The nanobody in this run covered a patch of helix and flanking loops on an acyl carrier protein from an unclassified Sorangiineae bacterium. The patch mixed acidic side chains with exposed hydrophobic ones. All structures here were modelled, and every effect on binding came from a calculation on the interface rather than from an experiment.

The target sequence, possibly one domain of a larger protein, was: MITRDDILRLFIAAEIHVTGSELDDHAPLAQQGLDSLDMANLLFQLEQSYQFSISPTEASRLRTLQDMIDCASARTAGRAANAR

The starting nanobody was: EVQLQASGGGLVQAGGSLRLSCAASGSFSGSNRMAWYRQSPGKERELVAKSGSRGIIYADSVKGRFTISNDAAKNTVDLQMNSLKPEDTAVYYCNAIYLRLSGGRDVPGSVWGQGTQVTVSS

A model of the two together, with the target as the first chain:
């Protein structure tokens, strides 16, 4: 299970200077201080950290901190299930 | 492929001024963030100034003395350095982080220029 803090650590790797205590997990990140370059960096860090690829369709749906948490959790849970 | 060329370094006496310029050889297709870093012998590279869509960030050690500015038409970022001190002596590097299209979505790209030496004599 990927936690909120796990995703917030990716903000550091992506050089996003937004404090997690000031974020609404369910509001669009673009309305909370992230620009398009920040979002691209965050998605890149998500892919690198958890070893999966995000499709253009999936990228268009990843707008909130909760979206990022849910995506990472689902993709890593699927990998664990396949390991049997 | 975007390449960066830094220029404007040199030798100056303490209290003097220099202006560094960084020119991109290609065009950025979308948002970008350009920055100046510096590295003194035996020290890690440190951020000096960053310019981008979220505004300007300066290292505390240079606030009030250095000014970053960009010219989107020329694809350049300049660093005006005033009231220079011997501790400002370093190799100065420019950096750009930018959007590029890969696999049908935006992904980040990053590029560094060659360094330009700044030496401030006492």

Residues are numbered sequentially along each chain, not by an antibody scheme. The helical part of the target's patch ran from S36 to E47, with P56 and A59 nearby, while loops contributed E15 to V18, G33, D35, I54 and S55. Each mutant was built on the working design, the best one so far, and compared with it. Substitutions always refer to the nanobody.

With Y98N in CDR3, predicted binding was much weaker than for the starting design. The tyrosine had only grazed target L37, yet the mutant could not be placed on the target with confidence. So slight a contact does not explain the loss; perhaps the ring supported the loop's shape.

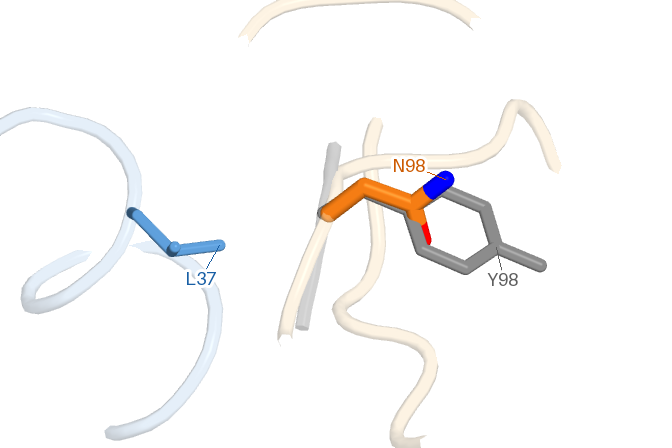
Y98N beside target L37, with the old side chain in gray, the new one in orange and the target in blue. These views use one predicted model apiece and draw its polar contacts as dashes; the text counts only contacts that most of the models share.

Together, S53Y in CDR2 and P108T in CDR3 pushed predicted binding sharply downward. The serine had hydrogen-bonded to target D35, and the proline had rested against target A40, N41 and F44. No reliable complex emerged, and the loss could not be assigned to either substitution alone.

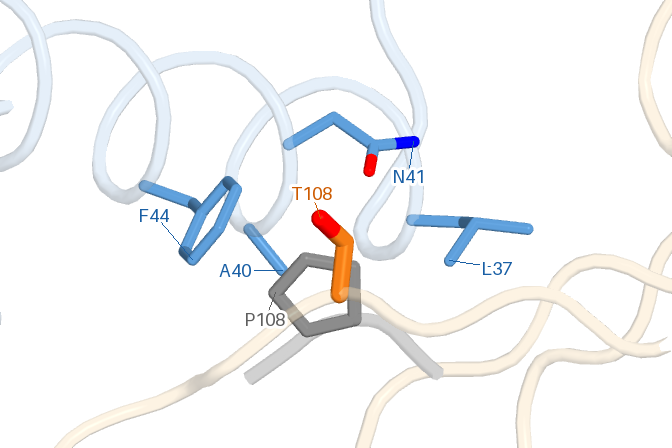
P108T near target L37, A40, N41 and F44, with the mutant laid onto the earlier design's pose.

For the R105K mutant, expected binding was far weaker than the working design's. This CDR3 arginine had formed a salt bridge with target E47, hydrogen-bonded to the backbone of target I54 and lain against target P56. Lysine kept the charge but left the pose uncertain, suggesting that arginine's reach and flat, hydrogen-bonding guanidinium group mattered.

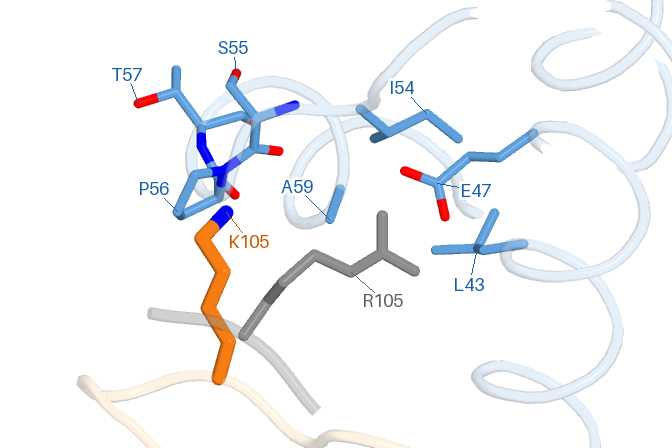
R105K near target E47, I54 and P56, with the mutant laid onto the earlier design's pose.

I97Q in CDR3 brought a gain in predicted binding. The isoleucine had pressed against target L37, whereas the glutamine only brushed L37 and target E15. These light contacts do not account for the gain, though an amide may suit a spot beside a carboxylate better than a hydrocarbon does. I97Q was carried into the working design.

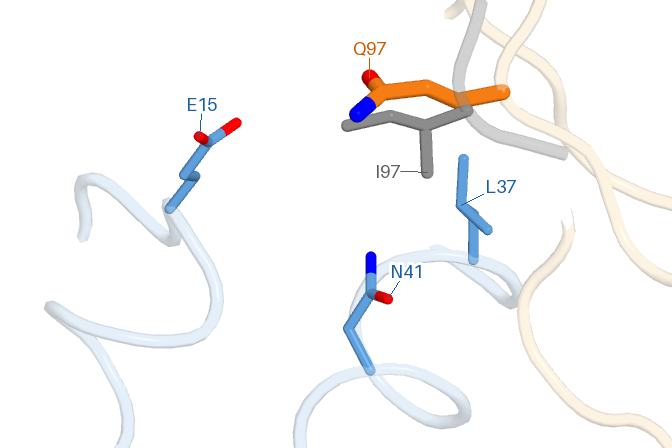
I97Q with target E15, L37 and N41.

With K50S in CDR2, modelled binding was weaker than for the working design. The lysine had made a salt bridge with target E15, while the short, neutral serine made no lasting contact. Losing that charge pair was the likely cost, and K50 stayed.

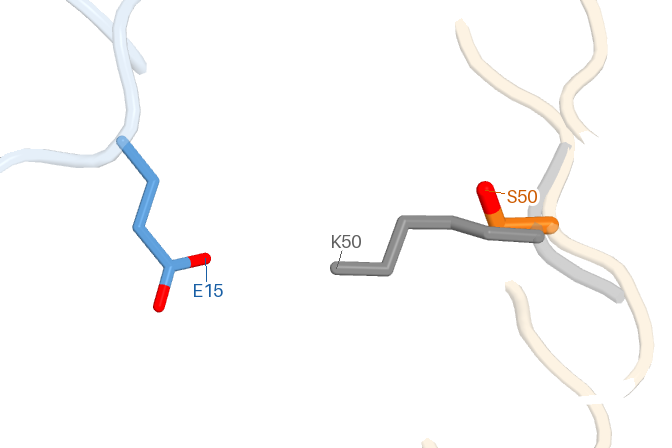
K50S and target E15.

The CDR3 pair Y98R and L99R drove predicted binding far down. Y98 had skimmed target L37, and L99 had nestled against target S36 and L37. The mutant had no dependable pose. A charged group would be a poor replacement for leucine against a hydrophobic side chain, but Y98 changed too, so the cause remained open.

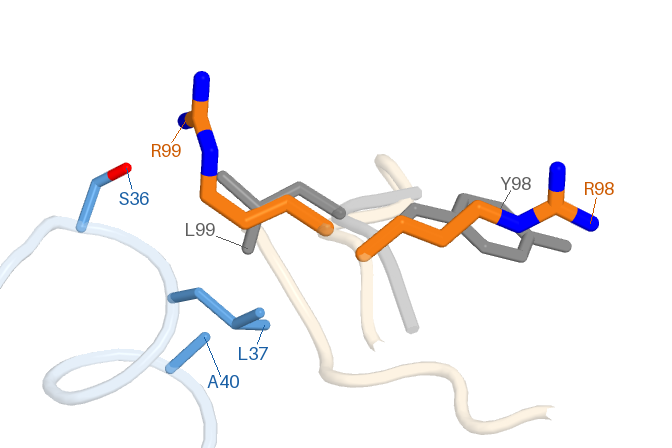
Y98R and L99R near target S36, L37 and A40.

For R33K in CDR1, binding was expected to fall below the working design's. The arginine had formed salt bridges with both target D35 and D38 while leaning on L37. Lysine kept the L37 contact and the D38 bridge but lost D35. Its compact ammonium group apparently could not span the aspartates as guanidinium had.

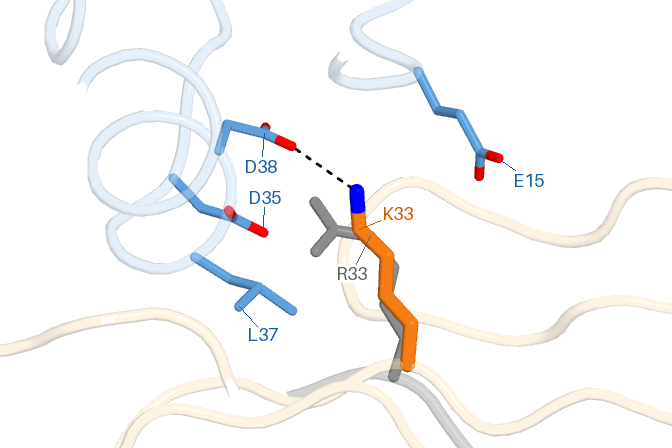
R33K with target E15, D35, L37 and D38.

P108N came with a loss of predicted binding. Of the proline's partners on the target helix, A40, N41 and F44, the asparagine retained only F44. Nanobody R54 gained a hydrogen bond to the backbone of target G33, but this evidently did not make up for a poorer fit along the helix.

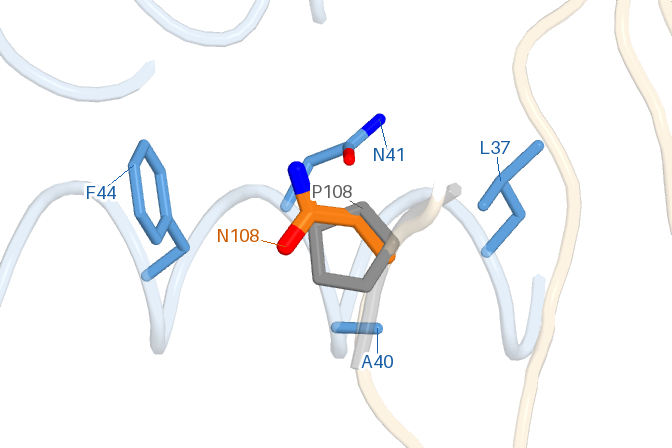
P108N with target L37, A40, N41 and F44.

With G103D in CDR3, predicted binding was about the same as for the working design. Glycine and aspartate alike sat at the fringe of target P56, and nanobody R105 picked up a contact with target A59. The position seemed peripheral enough to tolerate a charge, but the substitution was not kept.

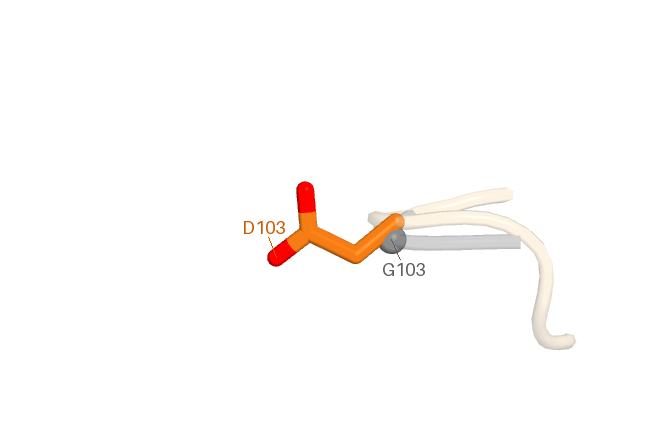
G103D, with no target residue close enough to be drawn.

R33W moved predicted binding downward. Tryptophan still lay against target L37 but could not replace the salt bridges to D35 and D38. Nanobody R54 gained contacts with target D35 and the G33 backbone, without rescuing the mutant. Taken with R33K, this suggested that covering L37 was not enough, and that position 33 needed to engage both aspartates.

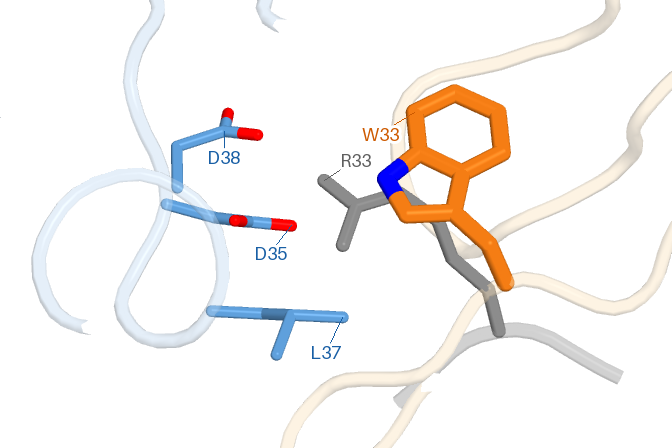
R33W with target D35, L37 and D38.

For the mutant combining S31K in CDR1 with Y98E, expected binding was weaker than the working design's. S31 had sat against target D35 and hydrogen-bonded to target S36 through both side chain and backbone. The lysine held no stable contact, despite the acidic residues nearby, while E98 grazed target L37 as the tyrosine had. The visible loss was at position 31, although Y98E may have contributed.

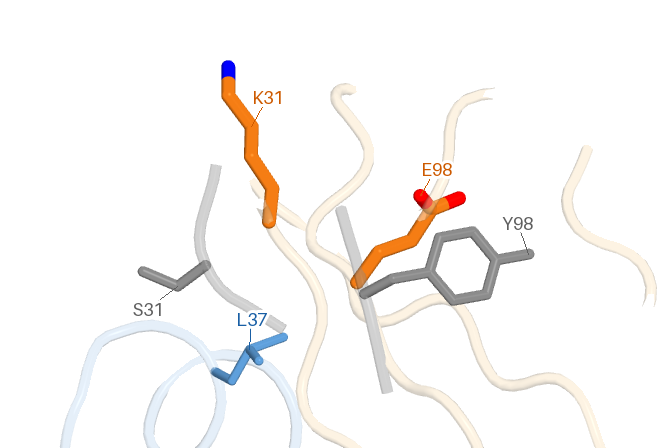
S31K and Y98E with target L37, the old binder laid onto the new pose.

G104I in CDR3 produced a large drop in predicted binding. The glycine had made only glancing contact with target P56, and the mutant could not be positioned reliably. Glycine permits backbone angles that a branched residue resists, so isoleucine may have disturbed the turn leading into nanobody R105.

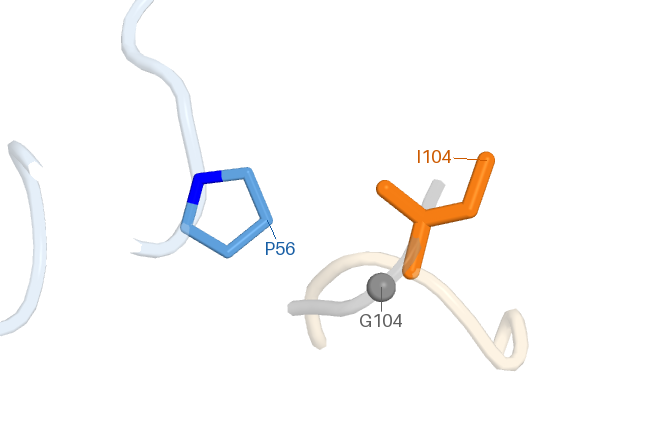
G104I and target P56.

With P108K, modelled binding was weaker than for the working design. The lysine lay along target N41 and F44 but gave up A40, and nanobody R54 again found the backbone of target G33. Like asparagine, a flexible lysine seemed unable to reproduce the fit of proline's compact ring.

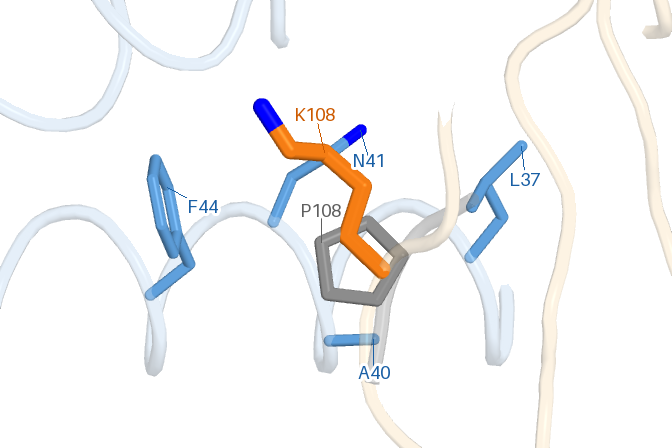
P108K with target L37, A40, N41 and F44.

R105E sent predicted binding steeply downward. It put a negative charge where arginine had paired with target E47 and touched I54 and P56, and no trustworthy pose remained. Repulsion was plausible, but lysine had fared badly here too, so the requirement appeared to be arginine's shape and hydrogen bonding as well as its charge.

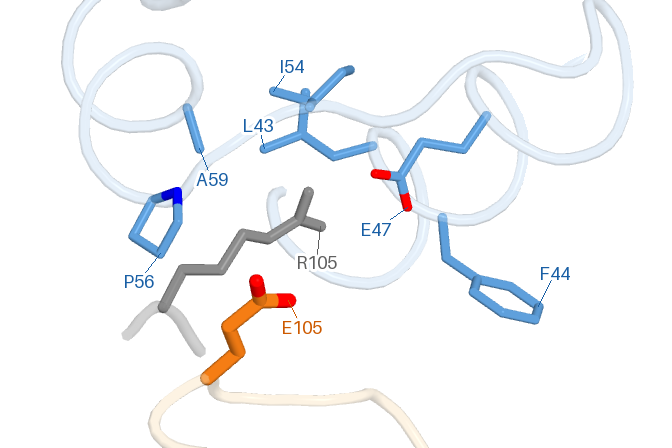
R105E near target F44, E47, I54 and P56.

For S31D, expected binding was stronger than the working design's. The aspartate preserved the serine's contact with target D35 and its hydrogen bonds to target S36, and added one to the S36 backbone. It also brought a negative charge close to D35, which would normally be a cost. A carboxylate is a good acceptor for an exposed backbone NH at the start of a helix, and that may have outweighed the repulsion. S31D joined I97Q in the working design.

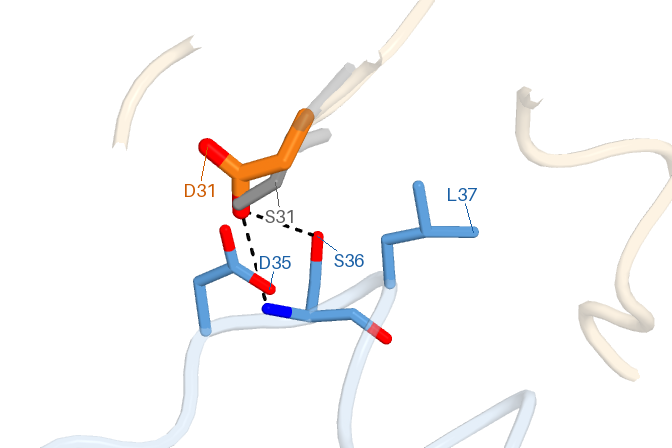
S31D with target D35, S36 and L37.

S53V resulted in a loss of predicted binding. Valine has no hydroxyl, so the serine's hydrogen bond to target D35 gave way to a faint touch. The backbone of nanobody D31 also lost its hydrogen bond to target S36, hinting that these polar contacts supported one another.

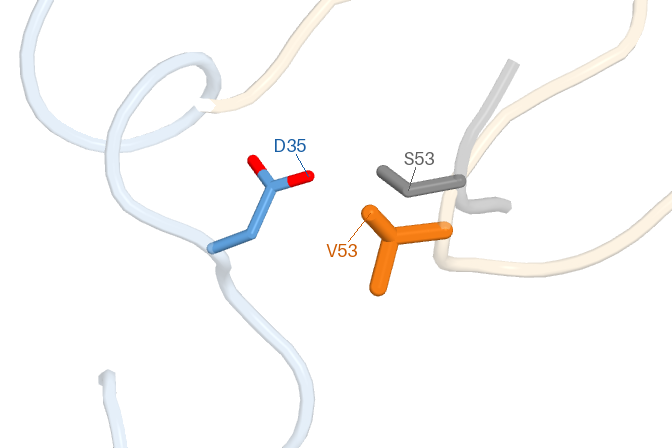
S53V and target D35.

With P108I, predicted binding was far weaker than for the working design. Isoleucine contacted target L37, A40 and N41 but no longer F44. Meanwhile nanobody D31 lost its contact with target D35 and its own backbone's hydrogen bond to S36, as though the whole binder had shifted. Hydrophobicity alone was no substitute for proline, whose shape and rigid backbone probably mattered.

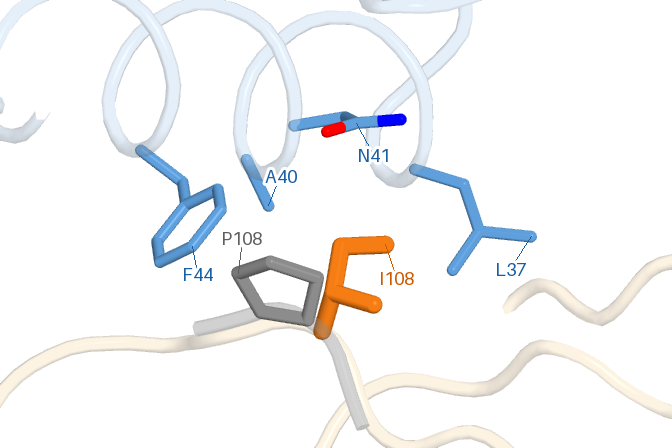
P108I with target L37, A40, N41 and F44.

N32Y in CDR1 and G52K in CDR2 together lowered predicted binding. Position 32 only brushed target L37, before and after. The new lysine reached target H17, where glycine had made no persistent contact, and nanobody I57 also met H17. However, the backbone hydrogen bond from nanobody D31 to target S36 disappeared. The added contacts may have come at the expense of the fit near S36, though neither substitution was tested alone.

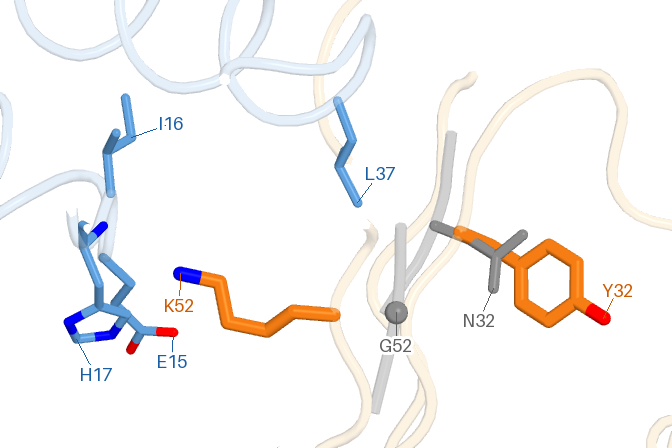
N32Y and G52K near target E15, I16, H17 and L37, the old binder laid onto the new pose.

For the mutant pairing R54Y in CDR2 with V107Y in CDR3, expected binding was stronger than the working design's. R54 had lain against target D38 and formed a salt bridge with it. Y54 stayed against D38, now with a hydrogen bond, and also rested on target H17 and hydrogen-bonded to its backbone. Y107 lightly touched target A40, F44 and E47, where valine had grazed only A40, and nanobody S53 settled against target D35. The richer contacts were at position 54, but the credit belonged to the pair, and both were kept.

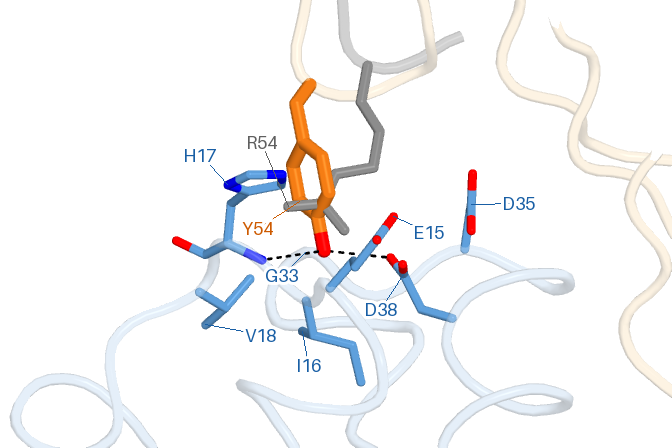
R54Y with target E15, H17, D35 and D38.

That mutant was the best design overall, carrying S31D, R54Y, I97Q and V107Y. It was predicted to bind far better than the starting nanobody, although its modelled interface was only moderately confident. In this model, nanobody Q97 hydrogen-bonded to target E15.

Its sequence was: EVQLQASGGGLVQAGGSLRLSCAASGSFSGDNRMAWYRQSPGKERELVAKSGSYGIIYADSVKGRFTISNDAAKNTVDLQMNSLKPEDTAVYYCNAQYLRLSGGRDYPGSVWGQGTQVTVSS

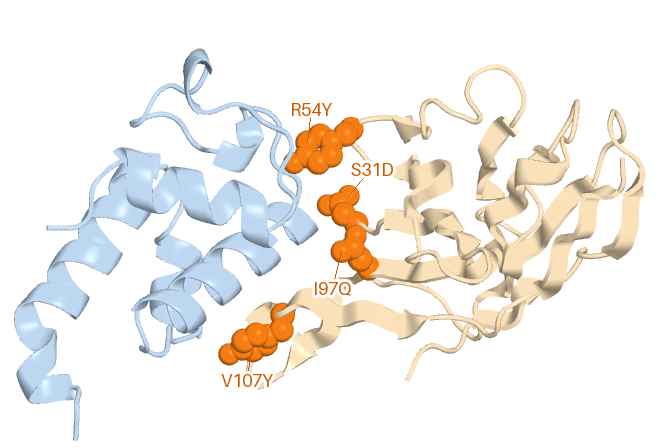
The final complex, with the target in pale blue, the nanobody in pale orange and side chains that differ from the start as orange spheres.

Against this target, the predictions favored basic side chains placed precisely opposite the acidic ones: nanobody R33 spanning target D35 and D38, K50 facing target E15, and R105 joining target E47 to the I54 backbone. They also favored small hydrogen-bonding residues around target D35 and S36, namely aspartate at nanobody position 31 and serine at 53, along with glutamine at 97 near target E15. Along the target helix, proline at 108 suited A40, N41 and F44 better than any replacement tried, while leucine at 99 covered target L37, though it was never varied alone. Tyrosines at 54 and 107 were favored as a pair, the first linking target H17 and D38.

The predictions argued against trading R33 or R105 even for lysine, removing the charge at 50 or the hydroxyl at 53, and replacing P108. They also counselled leaving Y98 and G104 alone, despite their slight contact with the target. Adding positive charge was no general recipe for this acidic surface; the favored side chains were those whose length, shape and hydrogen bonding matched a particular partner.